# Antibody substitutions at a loop-rich site on a bacterial cytoplasmic protein

A loop glutamate, set between a proline and a cysteine, marks the site where an antibody Fv is modelled against its target, a bacterial cytoplasmic protein. All structures and binding changes here are computational predictions, not observations.

Target: MTTPDHIRAHRHSSNHREEILASAVCGCFYCISLFPPSKVKHWTDTWEDVGQTALCPECGIDAVIGSESGYPIRREFLEQMRSHWFG

Starting antibody: VH: EVQLVESGGGLVKPGGSLRLSCAASGFDFDEAPMHWVRQTPEKRLEWVATIFRSGLKTYFPDSVKGRFTISRDNAKNSLYLQMNSLRAEDTAVYYCARNLDAKWGYSFGIMDVWGQGTTVTVSS VL: DIVMTQTPLSLSVTPGQPASISCKSSQRLVRYKGKINLNWYLQKPGQSPQLLIYYASNRESGVPDRFSGSGSGTDFTLKISRVEAEDVGVYYCMQANRITLTFGGGTKVEIK

Folding the sequences together gives this model.
Amino acid sequence: MTTPDHIRAHRHSSNHREEILASAVCGCFYCISLFPPSKVKHWTDTWEDVGQTALCPECGIDAVIGSESGYPIRREFLEQMRSHWFG
Amino acid sequence: EVQLVESGGGLVKPGGSLRLSCAASGFDFDEAPMHWVRQTPEKRLEWVATIFRSGLKTYFPDSVKGRFTISRDNAKNSLYLQMNSLRAEDTAVYYCARNLDAKWGYSFGIMDVWGQGTTVTVSS
Amino acid sequence: DIVMTQTPLSLSVTPGQPASISCKSSQRLVRYKGKINLNWYLQKPGQSPQLLIYYASNRESGVPDRFSGSGSGTDFTLKISRVEAEDVGVYYCMQANRITLTFGGGTKVEIK
Repeated sequence: MTTPDHIRAHRHSSNHREEILASAVCGCFYCISLFPPSKVKHWTDTWEDVGQTALCPECGIDAVIGSESGYPIRREFLEQMRSHWFG
Repeated sequence: EVQLVESGGGLVKPGGSLRLSCAASGFDFDEAPMHWVRQTPEKRLEWVATIFRSGLKTYFPDSVKGRFTISRDNAKNSLYLQMNSLRAEDTAVYYCARNLDAKWGYSFGIMDVWGQGTTVTVSS
Repeated sequence: DIVMTQTPLSLSVTPGQPASISCKSSQRLVRYKGKINLNWYLQKPGQSPQLLIYYASNRESGVPDRFSGSGSGTDFTLKISRVEAEDVGVYYCMQANRITLTFGGGTKVEIK
């Protein structure tokens, strides 16, 4: 069996600035918020003074994935991620 | 310089309602998730509500869900807790608390600033 | 909900002696991107709680280095290497691993 999608998607939650900015919609798998990339105001994991990891505009957690990752940015999928990664 | 000041506590009969306020100053209120935490007469700390930056997302423990609502007015730097159907076990000192700045990511629930508290007594 | 159990319920410590407080969670606290969201607060007499330790081991600004936090999984410890009079109060652990936040029952530290 291959790794489930909601586990595999986690690698798309860090150092993903370009992917987030190219996405049509983003989601947070901690607080289950959906938002466009334009709502992302704060970034972490800075490289050459540019933050590479999106922080959720609602809760501030570095638990954001974008639609450009190829994973579904829907409540049900984000809740599967929350259950696995945060319990 | 950073301050949170609660108000609105008092004596209320079971089944009654009360609205608490928290006035914030000295920081960018609209950048911070906010919490309400209560301290019972036995000195136990209990989380009672969370509201995220925009006010659209809120969370509550089962013990108060359906009875308490939390809201914020970012233009007025104010946080509110509406408490309905109050019970004796809701008797506590109620604190508002600021969530730590998210510069480091995974900072949710880390409460770096607390107010002085306002006392709610629910008694016949 | 994750239940946080603190031991002991109270400590009476000779000034200058060490103190150790245990906090156990009913479920494993997850390390997310290198961090475990387990926090410690101190409530001094007549005051509001104040943040002492976050991420299990990080001291908040202004907290003396005689305070140290450690632990992982279900077992967490706060140590005070040499207790001073100003350390008197009630210490609470708190998990923010889940969105439903829970505190330990508290440990009262007194000077004898």

Numbering is sequential along each chain. Antibody residues carry H: (heavy) or L: (light), and target residues have no prefix. Initially, CDR-H2 meets that glutamate, Glu58, while CDR-H3 and CDR-L3 share Tyr30, and CDR-L1 reaches His10 and Asp62. Each design is built on and compared with the best so far, called the template.

Design 1. With L:Y32I/L:K33R, predicted affinity falls sharply. In the template, L:Tyr32 lies against His10, Phe29, Asp62 and Phe86, and L:Lys33 forms a salt bridge with Asp62. The variant cannot be placed reliably, so its contacts are unknown. The template stands.

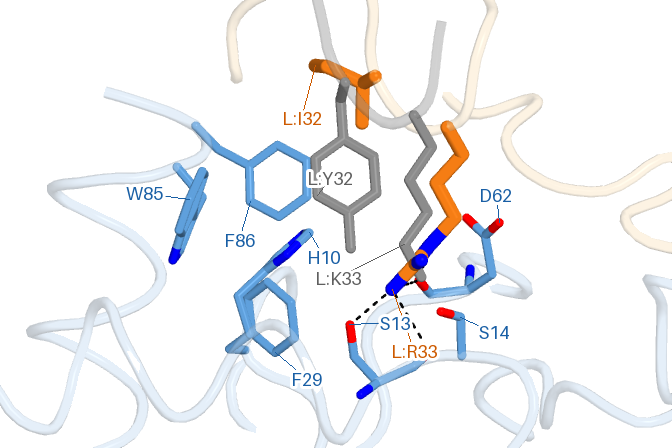
L:Y32I/L:K33R near His10, Asp62 and Phe86, with old side chains gray, new ones orange and target residues blue. Throughout, dashed lines are the polar contacts of just the one model drawn; the discussion ignores those that don't recur across predictions.

Design 2. H:Y106P/L:N97Q ranks higher and becomes the template. H:Tyr106 rested on Ile61, whereas the proline meets Thr44, Leu55 and Asp62. In CDR-L3, the longer glutamine turns a glancing contact with Phe86 into packing and a hydrogen bond to its backbone. Either substitution may outweigh the loss of the L:Lys33 salt bridge.

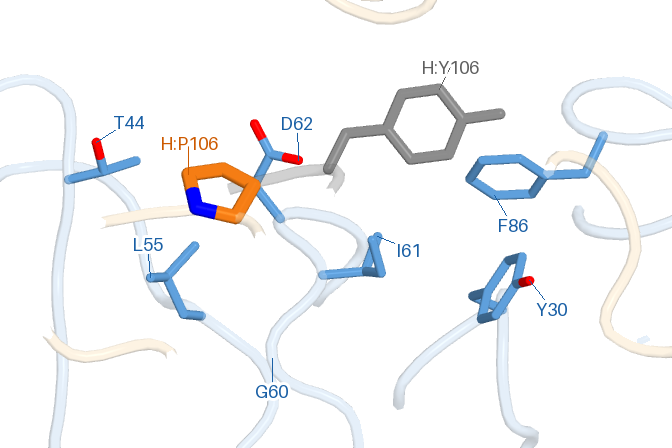
H:Y106P with Thr44, Leu55, Ile61 and Asp62.

Design 3. L:K35R/L:I99P increases predicted affinity, and both substitutions are carried forward. L:Lys35 had no stable partner, but arginine forms a salt bridge with Asp62, a plausible source of the gain. L:Pro99 stays against Tyr30, although it gives up isoleucine's Cys31 contact and backbone hydrogen bond to Tyr30.

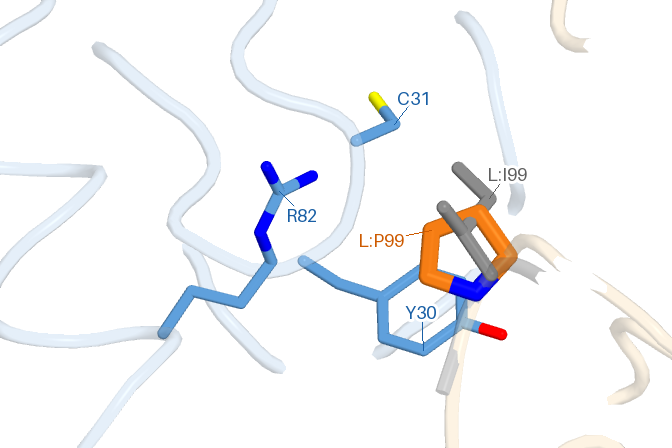
L:I99P beside Tyr30, Cys31 and Arg82.

Design 4. H:R53Y/L:Y32D scores far below the template and is discarded. H:Arg53 had gripped Pro57 and Glu58, and no dependable pose shows what replaces those contacts. Aspartate at L:32 removes an aromatic ring and may be repelled by Asp62, though the two substitutions cannot be judged separately.

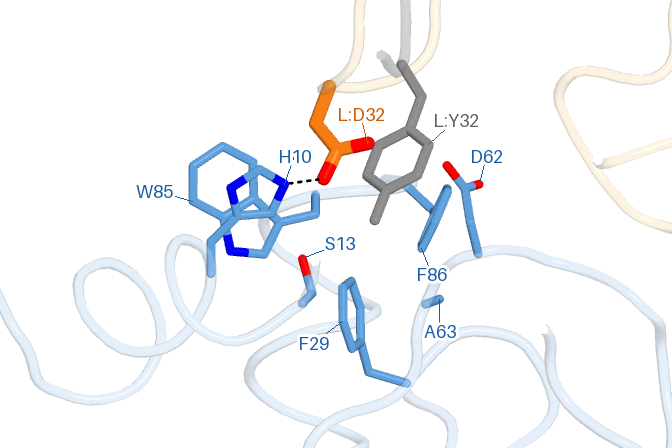
L:Y32D among His10, Phe29, Asp62 and Phe86.

Design 5. H:P106N/L:Q97H is predicted to be severely damaging and is not kept. Histidine preserves glutamine's contacts with Phe86, so suspicion falls on CDR-H3. There, asparagine gains hydrogen bonds to Gly60 and Asp62 but leaves Leu55. Proline's nonpolar packing or rigidity may matter more than added polar bonds.

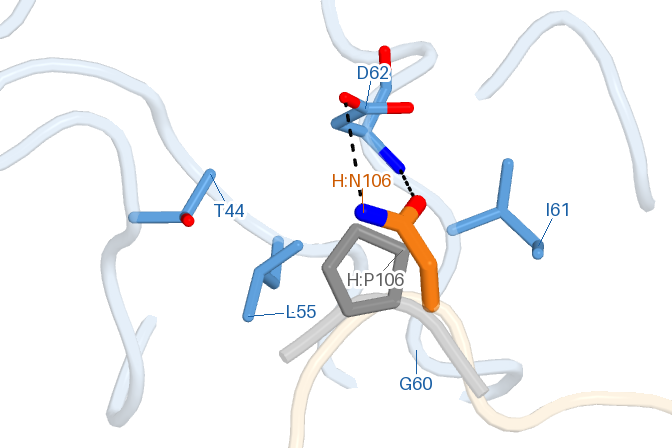
H:P106N near Leu55, Gly60 and Asp62.

Design 6. After H:G55Y/H:P106K, predicted affinity decreases, leaving the template unchanged. H:Gly55 only grazed Glu58, and tyrosine finds no lasting contact. H:Lys106 reaches Thr44 and pairs with Asp45, yet Leu55 packing is again lost, consistent with a preference for proline.

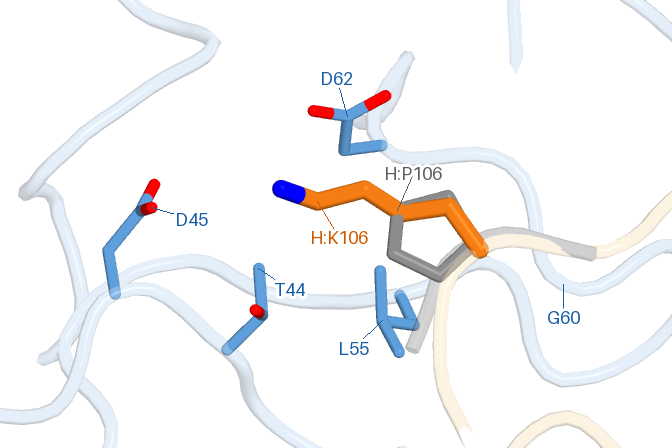
H:P106K with Thr44, Asp45, Leu55 and Asp62.

Design 7. H:A102L/L:K33R ranks about level with the template, which is retained. Leucine makes no steady contact where alanine had only marginal ones. Arginine keeps lysine's hydrogen bonds to Ser13, Ser14 and Asp62 and adds a salt bridge to Asp62. Its tolerance here points to L:Y32I as the likelier problem in design 1.

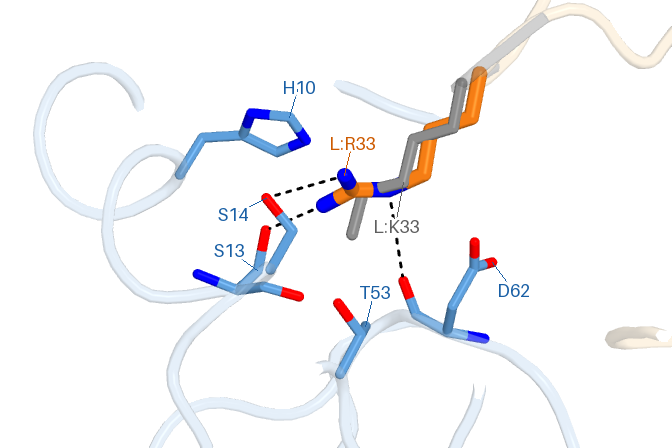
L:K33R beside Ser13, Ser14 and Asp62.

Design 8. L:Y32M/L:A96Y ranks much lower and is dropped. The backbone hydrogen bond from L:96 to Tyr30 survives. Methionine touches His10 and Trp85 but loses tyrosine's packing with Phe29, Asp62 and Phe86, along with its hydrogen bonds to His10 and the Asp62 backbone. Together with designs 1 and 4, this suggests that the pocket favors a ring bearing a hydroxyl.

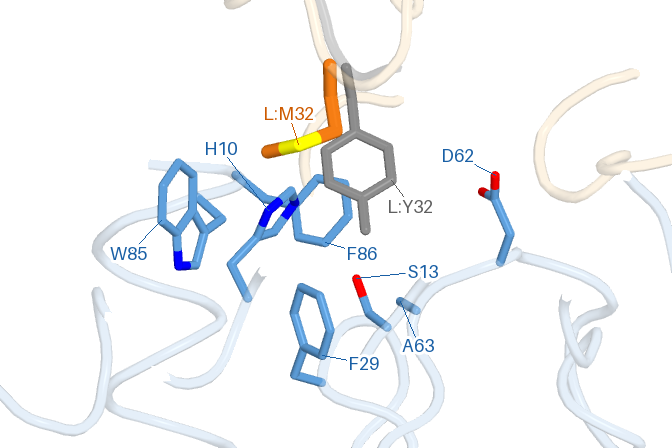
L:Y32M among His10, Phe29, Trp85 and Phe86.

Design 9. With H:F52G/H:R53A/H:K57I, predicted affinity rises, giving a new template. Glycine gives up phenylalanine's packing, and alanine releases Pro57 while keeping the main-chain hydrogen bonds to Glu58. Isoleucine exchanges lysine's Ile32 contact for Cys31, Ser33 and Glu58, and H:Leu56 now also engages Glu58. Smaller side chains may let CDR-H2 settle around the glutamate.

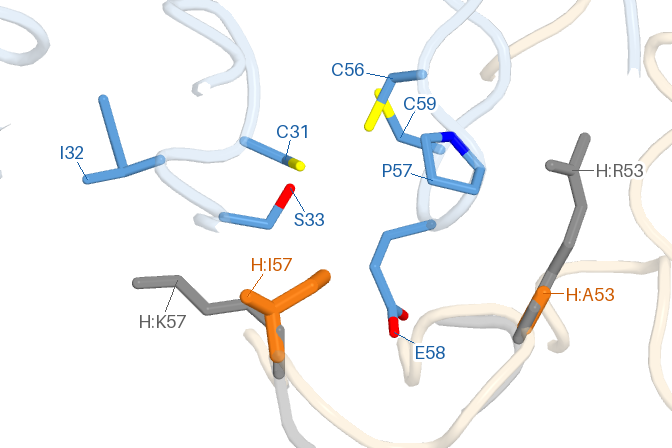
H:R53A/H:K57I near Cys31, Ser33, Pro57 and Glu58.

Design 10. H:A102G/H:F108P is predicted to be tolerated, without a gain that would replace the template. Glycine loosens the contacts that H:Ala102 now makes with His42 and Leu55. Proline loses phenylalanine's Cys59 contact but still covers Tyr30 and Ile61, so a smaller nonpolar ring appears sufficient.

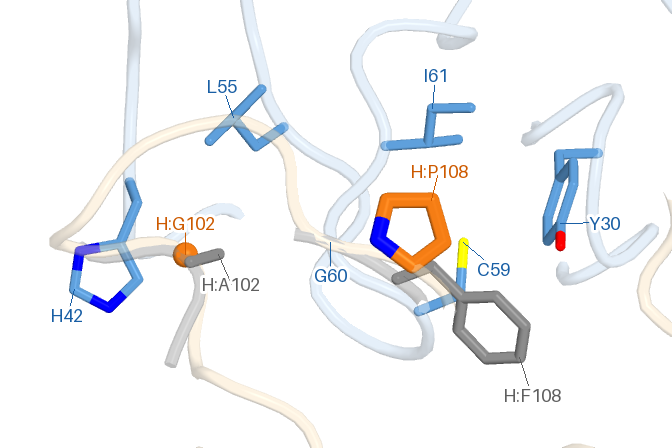
H:A102G/H:F108P with Tyr30, His42, Leu55 and Ile61.

Design 11. H:K103E/H:S107G leaves predicted affinity about the same, and the template stays. Glutamate largely loses lysine's packing against His42, while glycine, like serine, only skims Gly60 and Ile61. Even a charge reversal seems to matter little at this part of CDR-H3.

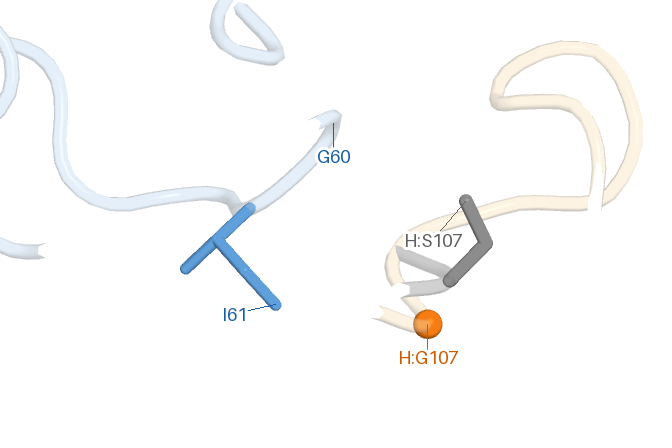
H:S107G beside Gly60 and Ile61.

Design 12. H:L56E/H:I57K scores roughly level and is not adopted. H:Glu56 loses leucine's packing but retains the backbone hydrogen bond to Glu58. Lysine keeps isoleucine's partners and adds Ile32, although it approaches the like-charged Arg75. This hints that isoleucine alone does not explain the gain in design 9.

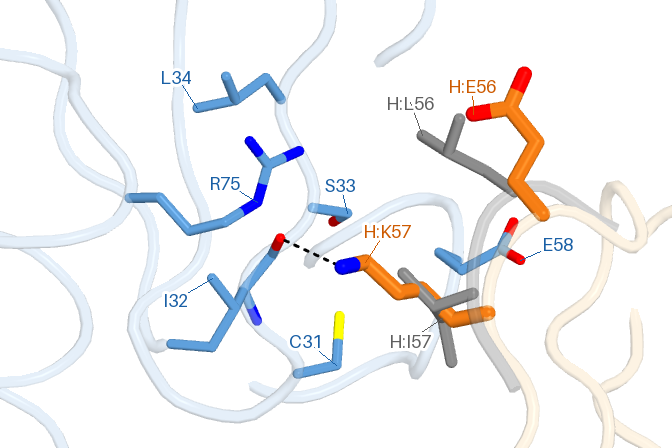
H:L56E/H:I57K near Ile32, Glu58 and Arg75.

Design 13. For H:A102G/H:K103S, predicted affinity is essentially unchanged, so the template remains. Both smaller residues draw away from His42, and glycine also withdraws from Leu55. As in designs 10 and 11, this packing appears dispensable.

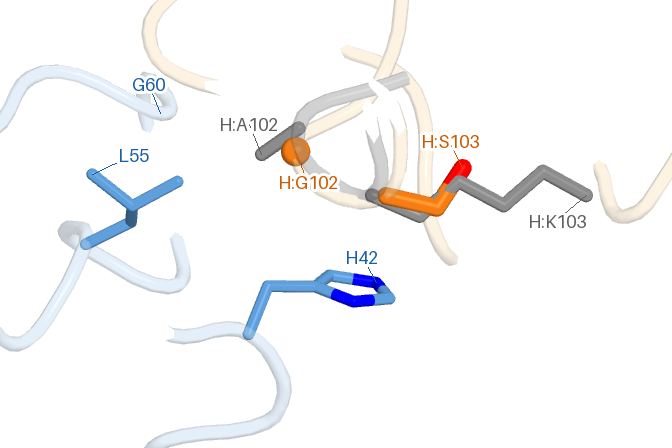
H:A102G/H:K103S with His42, Leu55 and Gly60.

Design 14. L:Q97L/L:R98F ranks lower and is set aside. Leucine loses glutamine's hold on Phe86. Phenylalanine lies against Tyr30 but lacks the hydrogen bonds that L:Arg98 made to Tyr30 and Gly87. The nonpolar pair probably suits the backbone of the target's C terminus poorly.

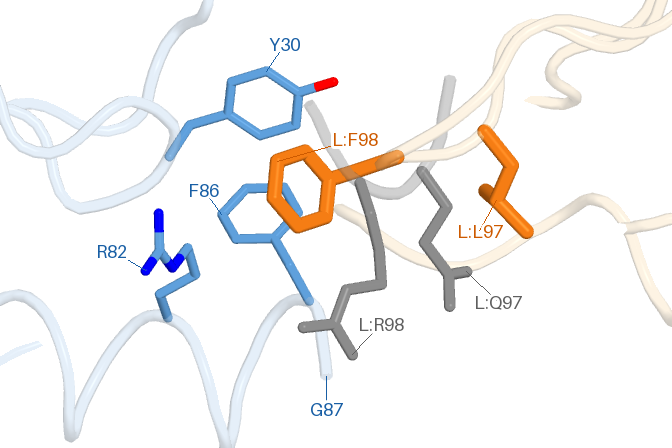
L:Q97L/L:R98F beside Tyr30, Phe86 and Gly87.

Design 15. With H:G52K/H:L56T, predicted affinity decreases steeply, and the template is kept. Previously H:Gly52 just brushed Glu58, while H:Leu56 packed against it and offered a backbone hydrogen bond. Lysine might crowd this loop, but without a reliable pose the cause remains uncertain.

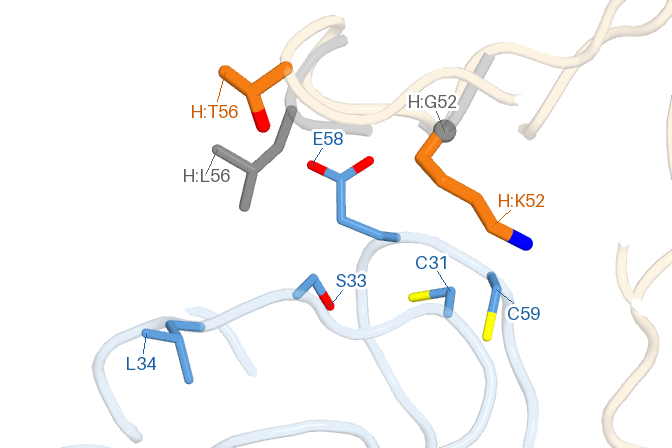
H:G52K/H:L56T overlaid on the template's pose, near Cys31, Glu58 and Cys59.

The best overall is design 9, which combines H:F52G/H:R53A/H:K57I/H:Y106P with L:K35R/L:N97Q/L:I99P. It ranks far higher than the starting antibody, and its interface is predicted with confidence.

Final antibody: VH: EVQLVESGGGLVKPGGSLRLSCAASGFDFDEAPMHWVRQTPEKRLEWVATIGASGLITYFPDSVKGRFTISRDNAKNSLYLQMNSLRAEDTAVYYCARNLDAKWGPSFGIMDVWGQGTTVTVSS VL: DIVMTQTPLSLSVTPGQPASISCKSSQRLVRYKGRINLNWYLQKPGQSPQLLIYYASNRESGVPDRFSGSGSGTDFTLKISRVEAEDVGVYYCMQAQRPTLTFGGGTKVEIK

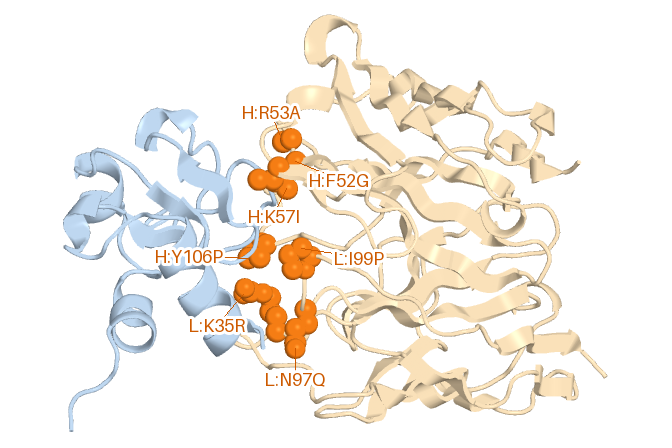
The final complex, with the target pale blue, the antibody pale orange and side chains that differ from the start as orange spheres.

In the light chain, the predictions favor tyrosine at L:32, in the pocket of His10, Phe29, Asp62 and Phe86. They also favor basic residues near Asp62: lysine or arginine at L:33 and arginine at L:35. Hydrogen-bond donors at L:97 and L:98 suit the backbone of Phe86 and Gly87, while L:Pro99 covers Tyr30.

In the heavy chain, they favor small residues at H:52 and H:53, a CDR-H2 backbone that bonds to Glu58, proline at H:106 against Leu55, and a nonpolar ring at H:108. H:102, H:103 and H:107 appear permissive. Because the substitutions come in groups, these preferences are inferences. On that basis, the changes to avoid are replacing L:Tyr32, putting polar residues at H:106, making both L:97 and L:98 nonpolar, and possibly placing a long charged side chain at H:52.